# Reading an Antibody Interface, One Mutation at a Time

The target is a bacterial ApeI dehydratase-like domain-containing protein.

Target sequence: MNMLDSIAAARISGPHATANGSHVFEFRFPASDPTFAGHFPLRPLLPGVFQLEITRAAAEMVVNHPLEVREITKAKFLRPIIPDETLRVELKLSEKADMIQARANFSVTGQAAGETILQMTRKP

Starting design, an antibody Fv with a heavy chain (HC) and a light chain (LC), each numbered sequentially: VH: EVQLVESGGGLVQPGGSLRLSCAASGFDDNFLPIHWVRQAPGKGLEWIGEIFRRSSTANVHEKFKDRFTISVDKAKNSAYLQMNSLRAEDTAVYYCTRIEVIVKTGTEEEVWGQGTLVTVSS VL: DIQLTQSPSSLSASVGDRVTITCRASESNPNDDDTPYQWYQQKPGKAPKLLIYAASKLTSGVPSRFSGSGSGTDFTLTISSLQPEDFATYYCQQPSPLYTFGQGTKLEIK

Co-folded model of the target and the binder:
């Protein structure tokens, strides 16, 4: 199971529009996910790169079009994410010309877990 | 324009099985899930589950997991609800729908089919 | 699992009346400070139609006599001056988690 398959299987809700125009998602990665066997034995942690890929995947769902990442302008990973936690993602999108900016704020039970900012374009 | 059309409803005996189909048209891509929702006569709406057509990942409410399965046929752009061990309380109109509210261009996207009736009766 | 209870279950009213329908969740979502509630209108023989999302935002084309409010576990739908086309069944919905619907409120002409 690759990272994209793990992310798709882990989504439990969303996108859901908020009053301020953002979209919210929830993910939960089970302890049985193969990712945790390699990262790390006896101390399973979700790799930080998953937050970047979740951001792109969530943006594709809202835009409803394949997206290509052109730049990662922010990637902050604030706490480890362990199996079976519900990971909340609040996604804000903005579009200027052909560039789509995606800002994602990650939290677990209201505690900040990370923040990412991606610059993306629609794939032809 | 986006359209969803349910089919496959009908009369079935208790203990029987039935497969419902949801044909989708007018979609640009398949990034959002298709949901199944039912409504018993004179009753409210009840969420059954969802499926992502790109990954074939299904989530079915615990209430139905033992008897109901959701699947896709990517070639036909269709989703299916397989219902087994049917009971009288499963009598309902079954809808397929996209119920995620997306606001990206000042419009809200939501699509419901017309529904298909399933009657479980001896 | 979260249950949504609407009150009243049915209501008779006249054209021009103000109507308030409430929706209460059995518990709040621990991962969400604001639970985004949606309100649907359903006429007999038709699929539901989205009226309100994010508790208070009107869907495009919905008349301004409809309004939504609330937070936490208690949410309301208000129709400020009923019109003949507003007689229908109304459902609240919590889209996260599990896409739970309320049992419905049937609004009938008096």
């Amino acid at each position: 199971m690759n990272m994209l398959d793990s992310i798709a299987a882990a989504r439990i809700s969303g996108p859901h529009a908020t009053a301020n125009g953002s979209h919210v998602f929830e993910f939960r990665f089970p302890a049985s996910d193969p990712t945790f066997a390699g990262h790390f034995p006896l101390r399973p942690l979700l790799p930080g790169v998953f937050q970047l890929e979740i951001t792109r995947a969530a943006a594709e769902m809202v835009v409803n079009h394949p997206l290509e990442v052109r730049e990662i302008t922010k990637a902050k990973f604030l706490r480890p994410i362990i199996p079976d936690e519900t990971l909340r993602v609040e996604l804000k999108l903005s579009e200027k010309a052909d560039m789509i900016q995606a800002r994602a704020n990650f939290s677990v039970t209201g505690q900040a877990a990370g923040e990412t900012i991606l610059q993306m374009t629609r794939k032809p | 324009e986006v359209q969803l059309v349910e089919s496959g409803g009908g009369l079935v005996q208790p203990g029987g099985s039935l497969r419902l189909s949801c044909a989708a048209s007018g979609f640009d891509d398949n990034f959002l899930p298709i949901h199944w929702v039912r409504q018993a006569p004179g009753k409210g709406l009840e969420w059954i589950g969802e499926i992502f057509r790109r990954s074939s990942t299904a989530n079915v409410h615990e209430k139905f997991k033992d008897r109901f399965t959701i699947s896709v046929d990517k070639a036909k752009n269709s989703a299916y609800l397989q219902m087994n061990s049917l009971r009288a309380e499963d009598t309902a109109v079954y809808y397929c729908t996209r119920i995620e509210v997306i606001v990206k261009t000042g419009t809200e996207e939501e699509v419901w089919g017309q529904g298909t009736l399933v009657t479980v009766s001896s | 699992d979260i249950q949504l209870t609407q009150s009243p279950s049915s209501l008779s009213a006249s054209v021009g009346d103000r109507v308030t329908i409430t929706c209460r969740a059995s518990e709040s979502n621990p991962n969400d400070d604001d639970t985004p509630y949606q309100w649907y209108q359903q006429k007999p023989g038709k699929a539901p139609k989205l009226l309100i999302y994010a508790a208070s935002k009107l869907t495009s084309g919905v008349p301004s006599r409809f309004s939504g409010s609330g937070s936490g576990t208690d949410f309301t739908l208000t129709i400020s001056s009923l019109q003949p086309e507003d007689f229908a069944t109304y459902y609240c919905q919590q889209p996260s988690p599990l896409y739970t619907f309320g049992q419905g409120t049937k609004l009938e002409i008096k």

Every structure and every binding effect described here is computed, not measured, so whether any of these designs really binds is unknown.

## LC P97R

Q: Could P97R, in the third LC loop (CDR-L3), boost the binder's affinity for the target?

A: No, binding is predicted to stay about level, so the starting design remains the current lead. LC P97 only grazes the target's E26, whereas R97 forms a salt bridge with it. In exchange, the neighbouring LC S96 loses its hydrogen bonds to the target's S13 and E26. The new charge pair probably just offsets those losses.

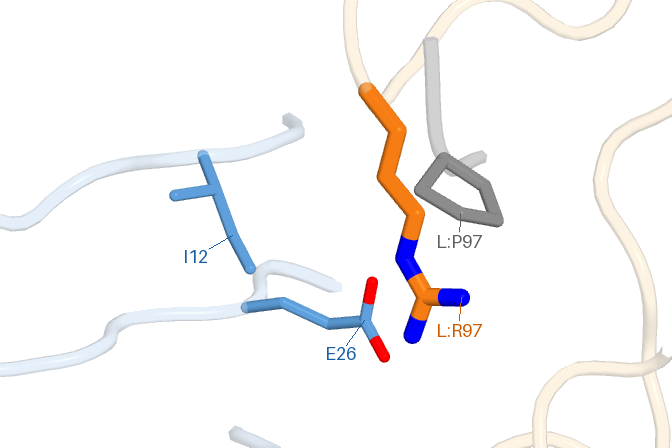
Close-up of LC P97R, with the old side chain in gray, the new one in orange and target residues I12 and E26 in blue. In every panel, a dashed line is a polar contact in that particular model; a bond that most other predictions lack is treated as absent in the text.

## HC I102N with LC S96G

Q: Is the candidate carrying HC I102N (CDR-H3) and LC S96G (CDR-L3) a poorer binder than the current lead?

A: Yes, a far poorer one by prediction, and the lead is unchanged. HC I102 packs on the target's P15, H23 and V62, while LC S96 hydrogen-bonds to S13 and E26. The model finds no trustworthy placement for the double mutant, so its new contacts can't be read. A polar amide is likely a bad replacement for a greasy side chain here, and glycine has no hydroxyl to offer, but the pair can't be separated.

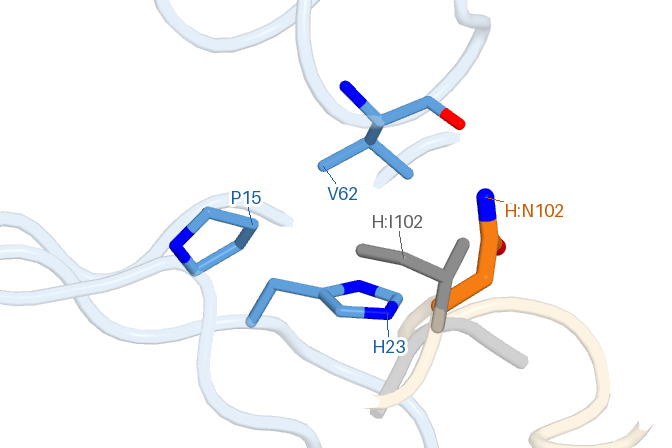
Close-up of HC I102N laid onto the earlier design's pose, with target residues P15, H23 and V62.

## HC F52Y with LC N29S

Q: What do HC F52Y (CDR-H2) and LC N29S (CDR-L1) together do to the binder's affinity for the target?

A: They are predicted to lower it greatly, and the lead stays. HC F52 packs on the target's R11 and M61; LC N29 merely skims E26. The modelled complex is too uncertain to show what replaces these contacts. Tyrosine adds a polar hydroxyl to the phenylalanine ring, which may sit poorly in this spot, though this candidate alone can't say which mutation matters.

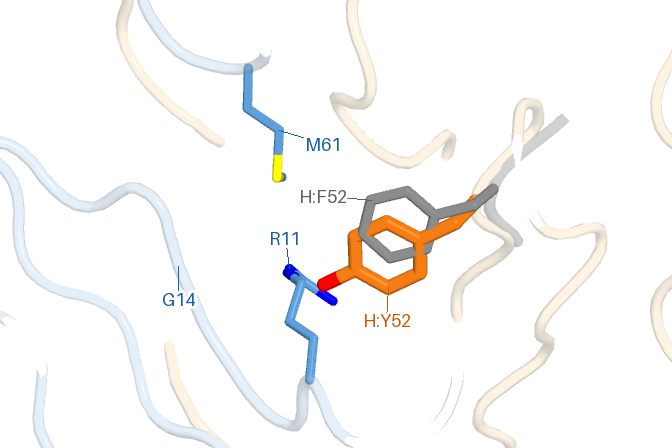
Close-up of HC F52Y laid onto the earlier design's pose, with target residues R11, G14 and M61.

## HC F31N with HC N59E

Q: Predict the outcome of F31N (CDR-H1) and N59E (CDR-H2), both in the HC, on complex formation with the target.

A: Complex formation is predicted to be strongly disfavoured, and the lead holds. HC F31 covers a broad patch of the target: E60, M61, N64, H65 and P66. HC N59 has only a faint contact with R11. No reliable pose emerges for the variant. Asparagine is smaller and polar, so it probably can't fill in for the aromatic ring, and an added acid near R11 does not rescue the pair.

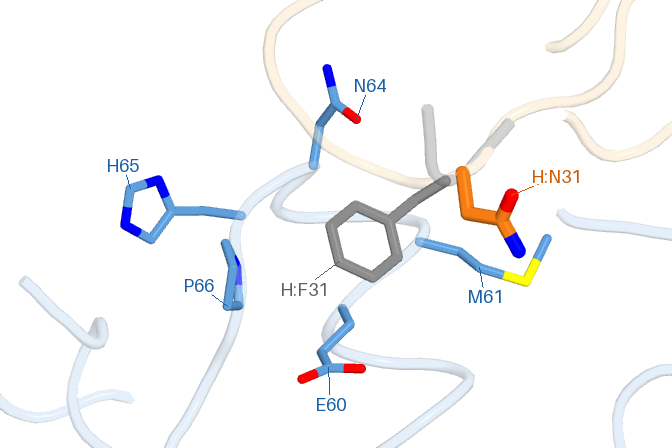
Close-up of HC F31N laid onto the earlier design's pose, with target residues E60, M61, N64, H65 and P66.

## HC E108Y with LC P36F

Q: Could HC E108Y (CDR-H3) and LC P36F (CDR-L1) boost the binder's affinity for the target?

A: Yes, they likely improve binding, and this candidate becomes the current lead. LC P36 hardly meets the target's H16, but F36 packs on H16, A17 and V24. HC 108 has no lasting target contact before or after. Elsewhere HC E100 loses a salt bridge with R11, and LC N31 and S96 each lose a hydrogen bond. The larger aromatic surface of F36 is the likeliest source of the gain, but the contribution of E108Y is never isolated.

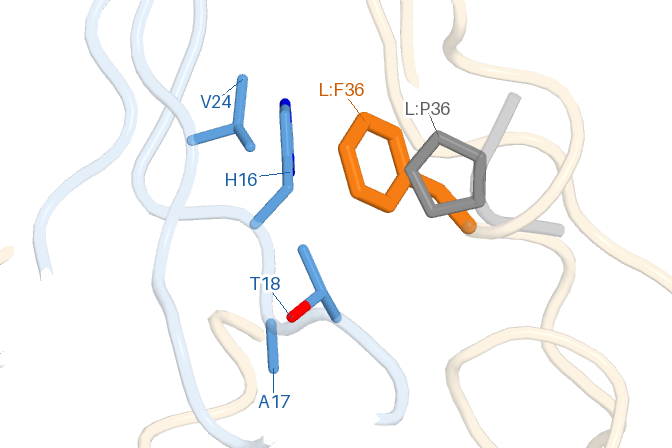
Close-up of LC P36F, with target residues H16, A17, T18 and V24.

## LC P95E

Q: Is the P95E variant, changed in CDR-L3, a poorer binder of the target than the current lead?

A: Yes, a poorer binder by prediction, so P95 is kept. LC P95 packs on the target's H16; E95 still does, and adds a hydrogen bond to it. LC D33 also gains a salt bridge with R88. Against that, LC S96 and Y99 both lose their packing on H16, and S96 loses its hydrogen bond to S13. Disturbed neighbours may outweigh the new polar contacts, though the tally doesn't settle it.

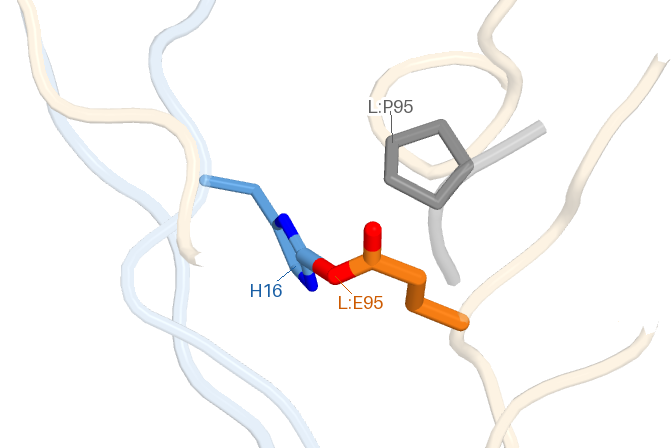
Close-up of LC P95E, with target residue H16.

## HC F52Y with HC V101T

Q: What does pairing F52Y (CDR-H2) with V101T (CDR-H3), both in the HC, do to the binder's affinity for the target?

A: It is predicted to lower it, and the lead is retained. HC F52 packs on the target's R11 and M61; Y52 packs on A8 and M61 instead. HC V101 packs on A17, while T101 is modelled with hydrogen bonds to A17 and P15. HC K104 loses its hydrogen bond to the backbone of V63. Since hydrogen bonds are gained as well as lost, the contacts don't clearly explain the decline.

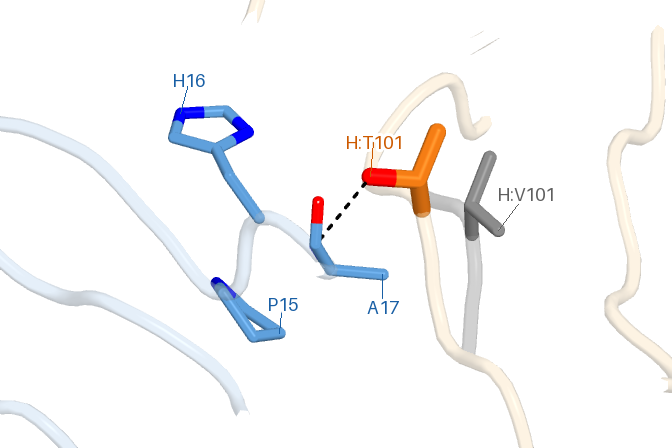
Close-up of HC V101T, with target residues P15, H16 and A17.

## HC F52Y with LC F36V

Q: Predict the outcome of HC F52Y (CDR-H2) and LC F36V (CDR-L1) on complex formation with the target.

A: Complex formation is predicted to be strongly disfavoured, and the lead stands. LC F36 packs on the target's H16, A17 and V24, and HC F52 on R11 and M61. The variant's pose is too doubtful to read. Valine is smaller than phenylalanine and has no ring, so it likely covers less of the target, but how the damage divides between the two mutations is unclear.

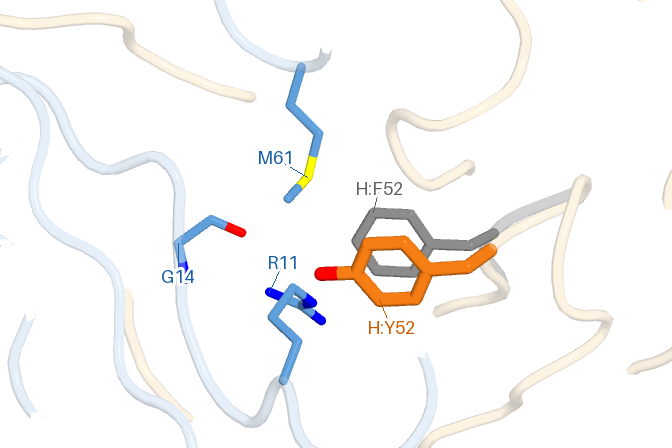
Close-up of HC F52Y laid onto the earlier design's pose, with target residues R11, G14 and M61.

## HC E50S with HC N59M

Q: Could E50S and N59M, both in CDR-H2 of the HC, boost the binder's affinity for the target?

A: No, they likely reduce it greatly, and the lead doesn't change. HC E50 makes a salt bridge with the target's R11, which N59 only brushes. The model can't place the variant with confidence. Serine carries no charge to pair with the arginine, a probable cost, although N59M may contribute too.

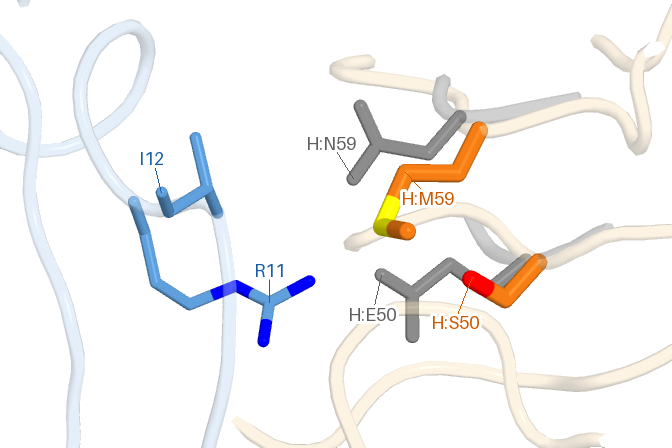
Close-up of HC N59M and HC E50S laid onto the earlier design's pose, with target residues R11 and I12.

## HC L32I with LC D33N

Q: Is the variant with HC L32I (CDR-H1) and LC D33N (CDR-L1) a poorer binder than the current lead?

A: Yes, a poorer binder by prediction, and the lead is kept. HC L32 packs on the target's P15 and M61, whereas I32 only lightly meets M61 and N64. LC D33 has no steady contact, and N33 just reaches R88. HC F31 also loses its backbone hydrogen bond to N64, and HC V101 its packing on A17. The differently branched isoleucine probably fits less well, but D33N can't be ruled out as a contributor.

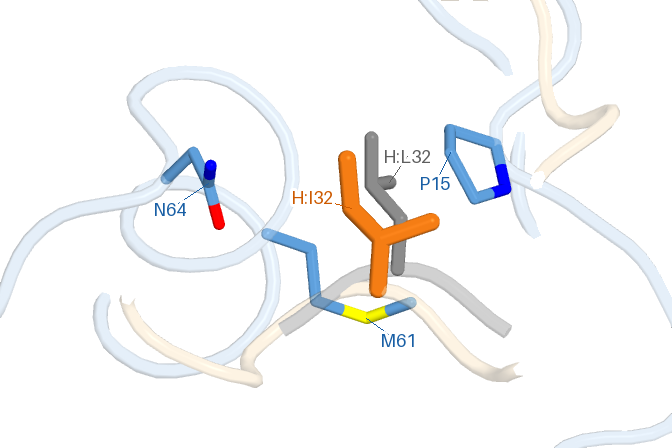
Close-up of HC L32I, with target residues P15, M61 and N64.

## HC F31S with HC T57N

Q: What do F31S (CDR-H1) and T57N (CDR-H2), both in the HC, do to the binder's affinity for the target?

A: They are predicted to lower it sharply, so the lead is untouched. HC F31 packs on the target's E60, M61, N64, H65 and P66, and its backbone hydrogen-bonds to N64. HC T57 makes slight contact with A8 and A9. The variant has no dependable modelled pose. Serine is far too small to replace the ring's surface, which is likely a large part of the problem.

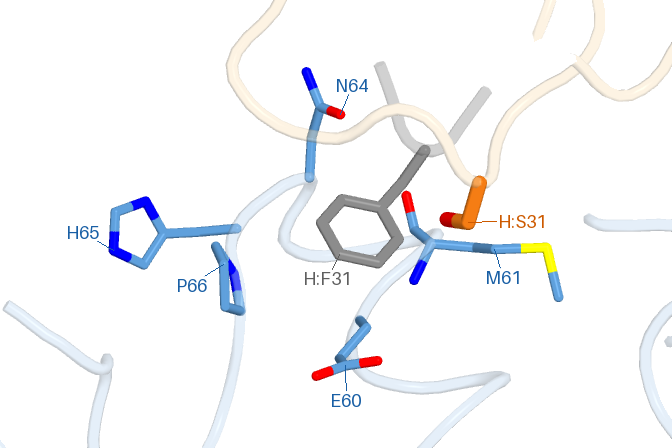
Close-up of HC F31S laid onto the earlier design's pose, with target residues E60, M61, N64, H65 and P66.

## HC F52Y

Q: Predict the outcome of F52Y alone, in CDR-H2 of the HC, on complex formation with the target.

A: Complex formation is predicted to be strongly disfavoured, and F52 stays in the lead. With no partner mutation, the loss belongs to this change. The ring that packed on the target's R11 and M61 gains only a hydroxyl, yet the model no longer settles on a confident complex. The extra polar group is probably unwelcome here. Why the earlier pairing with V101T fares less badly is not explained by the contacts.

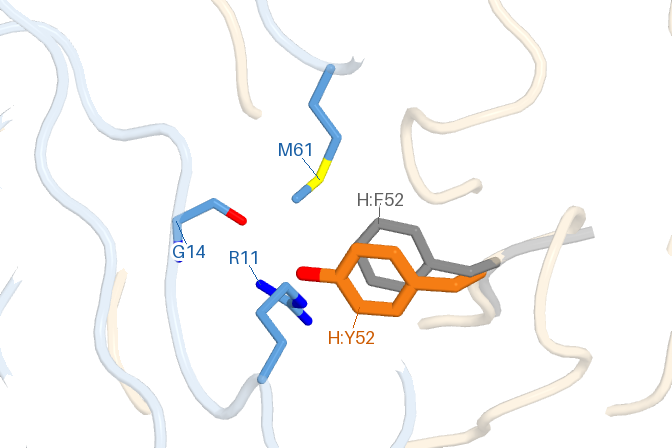
Close-up of HC F52Y laid onto the earlier design's pose, with target residues R11, G14 and M61.

## HC F31Y

Q: Could F31Y, in CDR-H1 of the HC, boost the binder's affinity for the target?

A: No, it likely reduces it, and the lead remains. HC Y31 still packs on the same five target residues as F31: E60, M61, N64, H65 and P66. What disappears is the backbone hydrogen bond to N64, along with the packing of HC L32 on M61. The added hydroxyl may shift the loop slightly, even though the ring is preserved.

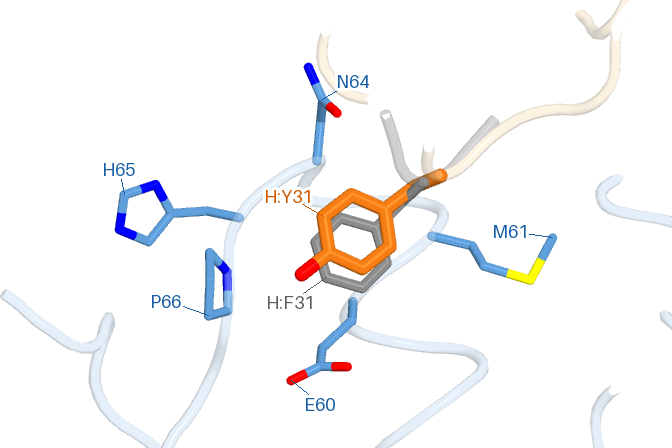
Close-up of HC F31Y, with target residues E60, M61, N64, H65 and P66.

## HC F31L

Q: Is the F31L variant, changed at the same CDR-H1 position of the HC, a poorer binder of the target than the current lead?

A: Yes, a far poorer binder by prediction, and F31 is kept. HC L31 packs only on the target's E60, giving up M61, N64, H65 and P66 as well as the backbone hydrogen bond to N64. Leucine is greasy but smaller and not aromatic, so hydrophobicity alone is probably not enough here.

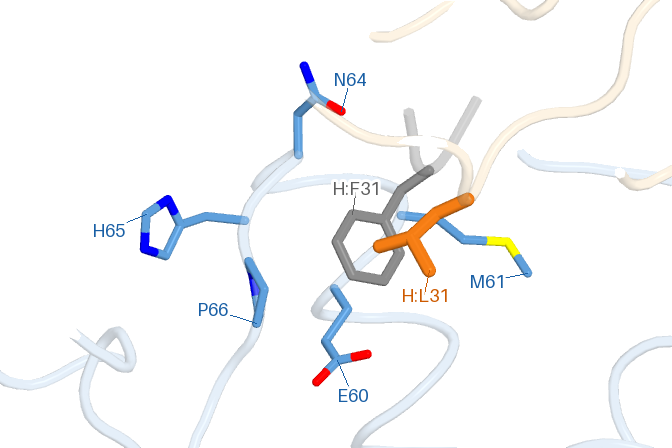
Close-up of HC F31L, with target residues E60, M61, N64, H65 and P66.

## LC P97R, on the current lead

Q: What does P97R in CDR-L3 of the LC do to the binder's affinity for the target now that HC Y108 and LC F36 are in place?

A: It is predicted to raise it, and this candidate becomes the current lead. LC P97 barely meets the target's I12 and S13; R97 packs on I12 and forms a salt bridge with E26, despite lying near the like-charged R28. The only contact lost is the packing of LC S96 on H16. In this background the opposite-charge pairing probably comes at a lower price than it did in the starting design.

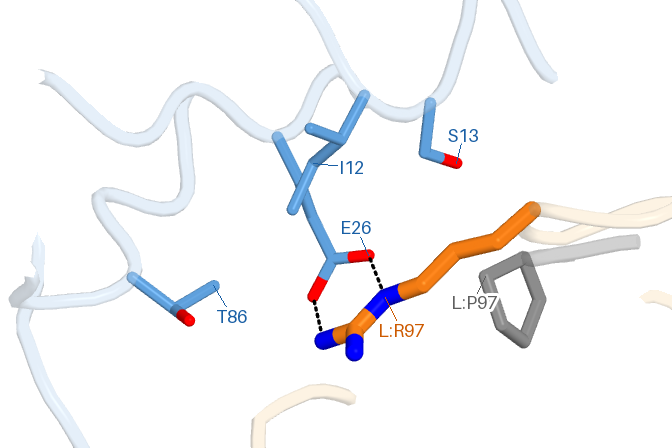
Close-up of LC P97R, with target residues I12, S13, E26 and T86.

## HC T57F with LC Y53V

Q: Predict the outcome of HC T57F (CDR-H2) and LC Y53V (framework, beside CDR-L2) on complex formation with the target.

A: Complex formation is predicted to be disfavoured, and the lead stays. HC F57 packs on the target's A8 and A9, which T57 only touches lightly. But LC V53 loses the packing that Y53 has on A17, and LC R97 loses its salt bridge with E26. The lost charge pair and aromatic contact likely outweigh the gain, though neither mutation is tested alone.

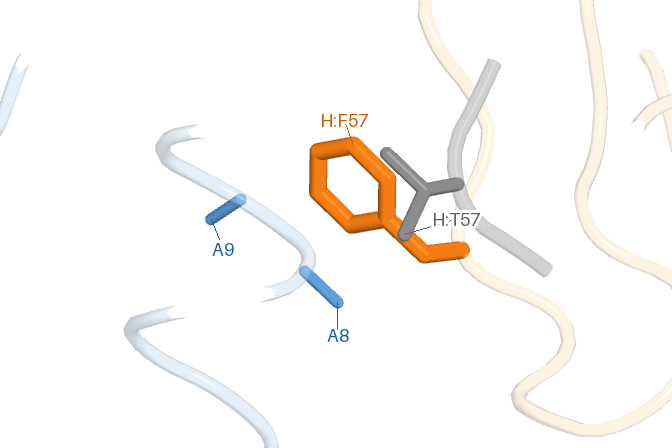
Close-up of HC T57F, with target residues A8 and A9.

## HC P33F with HC V101T

Q: Could P33F (CDR-H1) and V101T (CDR-H3), both in the HC, boost the binder's affinity for the target?

A: No, they likely reduce it greatly, and the lead is unchanged. HC P33 has no steady target contact, while F33 packs on R11, P15 and M61. Those are residues its neighbours were using: F31 loses M61, L32 loses P15 and F52 loses R11. HC T101 only grazes H23, where V101 packed on A17. The bulky new ring probably displaces good contacts, with V101T perhaps adding to the harm.

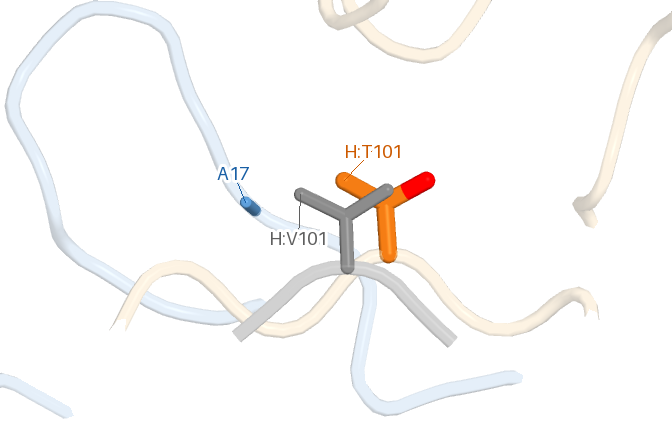
Close-up of HC V101T, with target residue A17.

## The best design

The overall best carries HC E108Y, LC P36F and LC P97R, and is predicted to bind far better than the starting design.

Final design: VH: EVQLVESGGGLVQPGGSLRLSCAASGFDDNFLPIHWVRQAPGKGLEWIGEIFRRSSTANVHEKFKDRFTISVDKAKNSAYLQMNSLRAEDTAVYYCTRIEVIVKTGTYEEVWGQGTLVTVSS VL: DIQLTQSPSSLSASVGDRVTITCRASESNPNDDDTFYQWYQQKPGKAPKLLIYAASKLTSGVPSRFSGSGSGTDFTLTISSLQPEDFATYYCQQPSRLYTFGQGTKLEIK

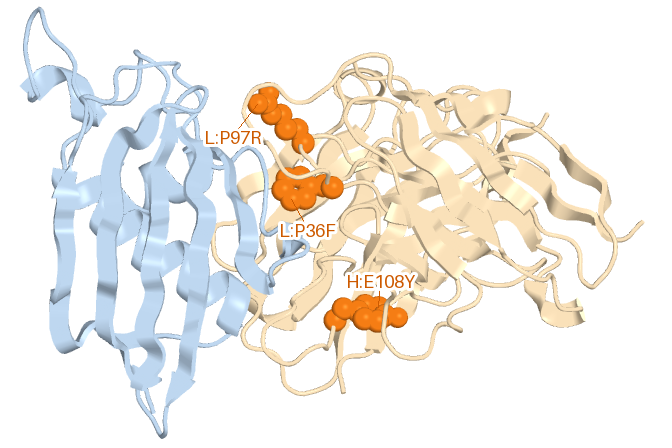
The whole final complex, with the target in pale blue, the binder in pale orange and the side chains that differ from the start as orange spheres.

## What this target wants from a binder

The predictions favor an aromatic, hydroxyl-free side chain at HC 31, over the target's M61, N64, H65 and P66. Tyrosine there is worse and leucine far worse, and the pairs containing asparagine or serine also fail badly. HC 52 likewise favors phenylalanine: tyrosine alone is far worse.

Around the target's P15, M61 and V62, greasy side chains at HC L32 and I102 look well suited, and HC V101 packs nicely on A17. Mutations at these three were tried only in pairs, so that advice is softer.

Charge should be matched. An acid at HC 50 suits the target's R11, though its loss was tested only alongside N59M. An arginine at LC 97 suits E26, with a benefit that depends on the rest of the design. LC D32 and D34 pair with R88 in the final model, but neither was mutated.

On the light chain, a large aromatic at LC 36 probably helps by covering H16 and V24, while proline at LC 95 is favored over glutamate. LC Y53 seems worth keeping for its contact with A17, with the doubt that comes from a paired test.

The things to avoid are polar or shrunken replacements in the greasy patches, a hydroxyl added to HC F31 or F52, and probably new bulk at HC 33 that takes over its neighbours' contacts. A new contact is not a gain if it costs better ones nearby.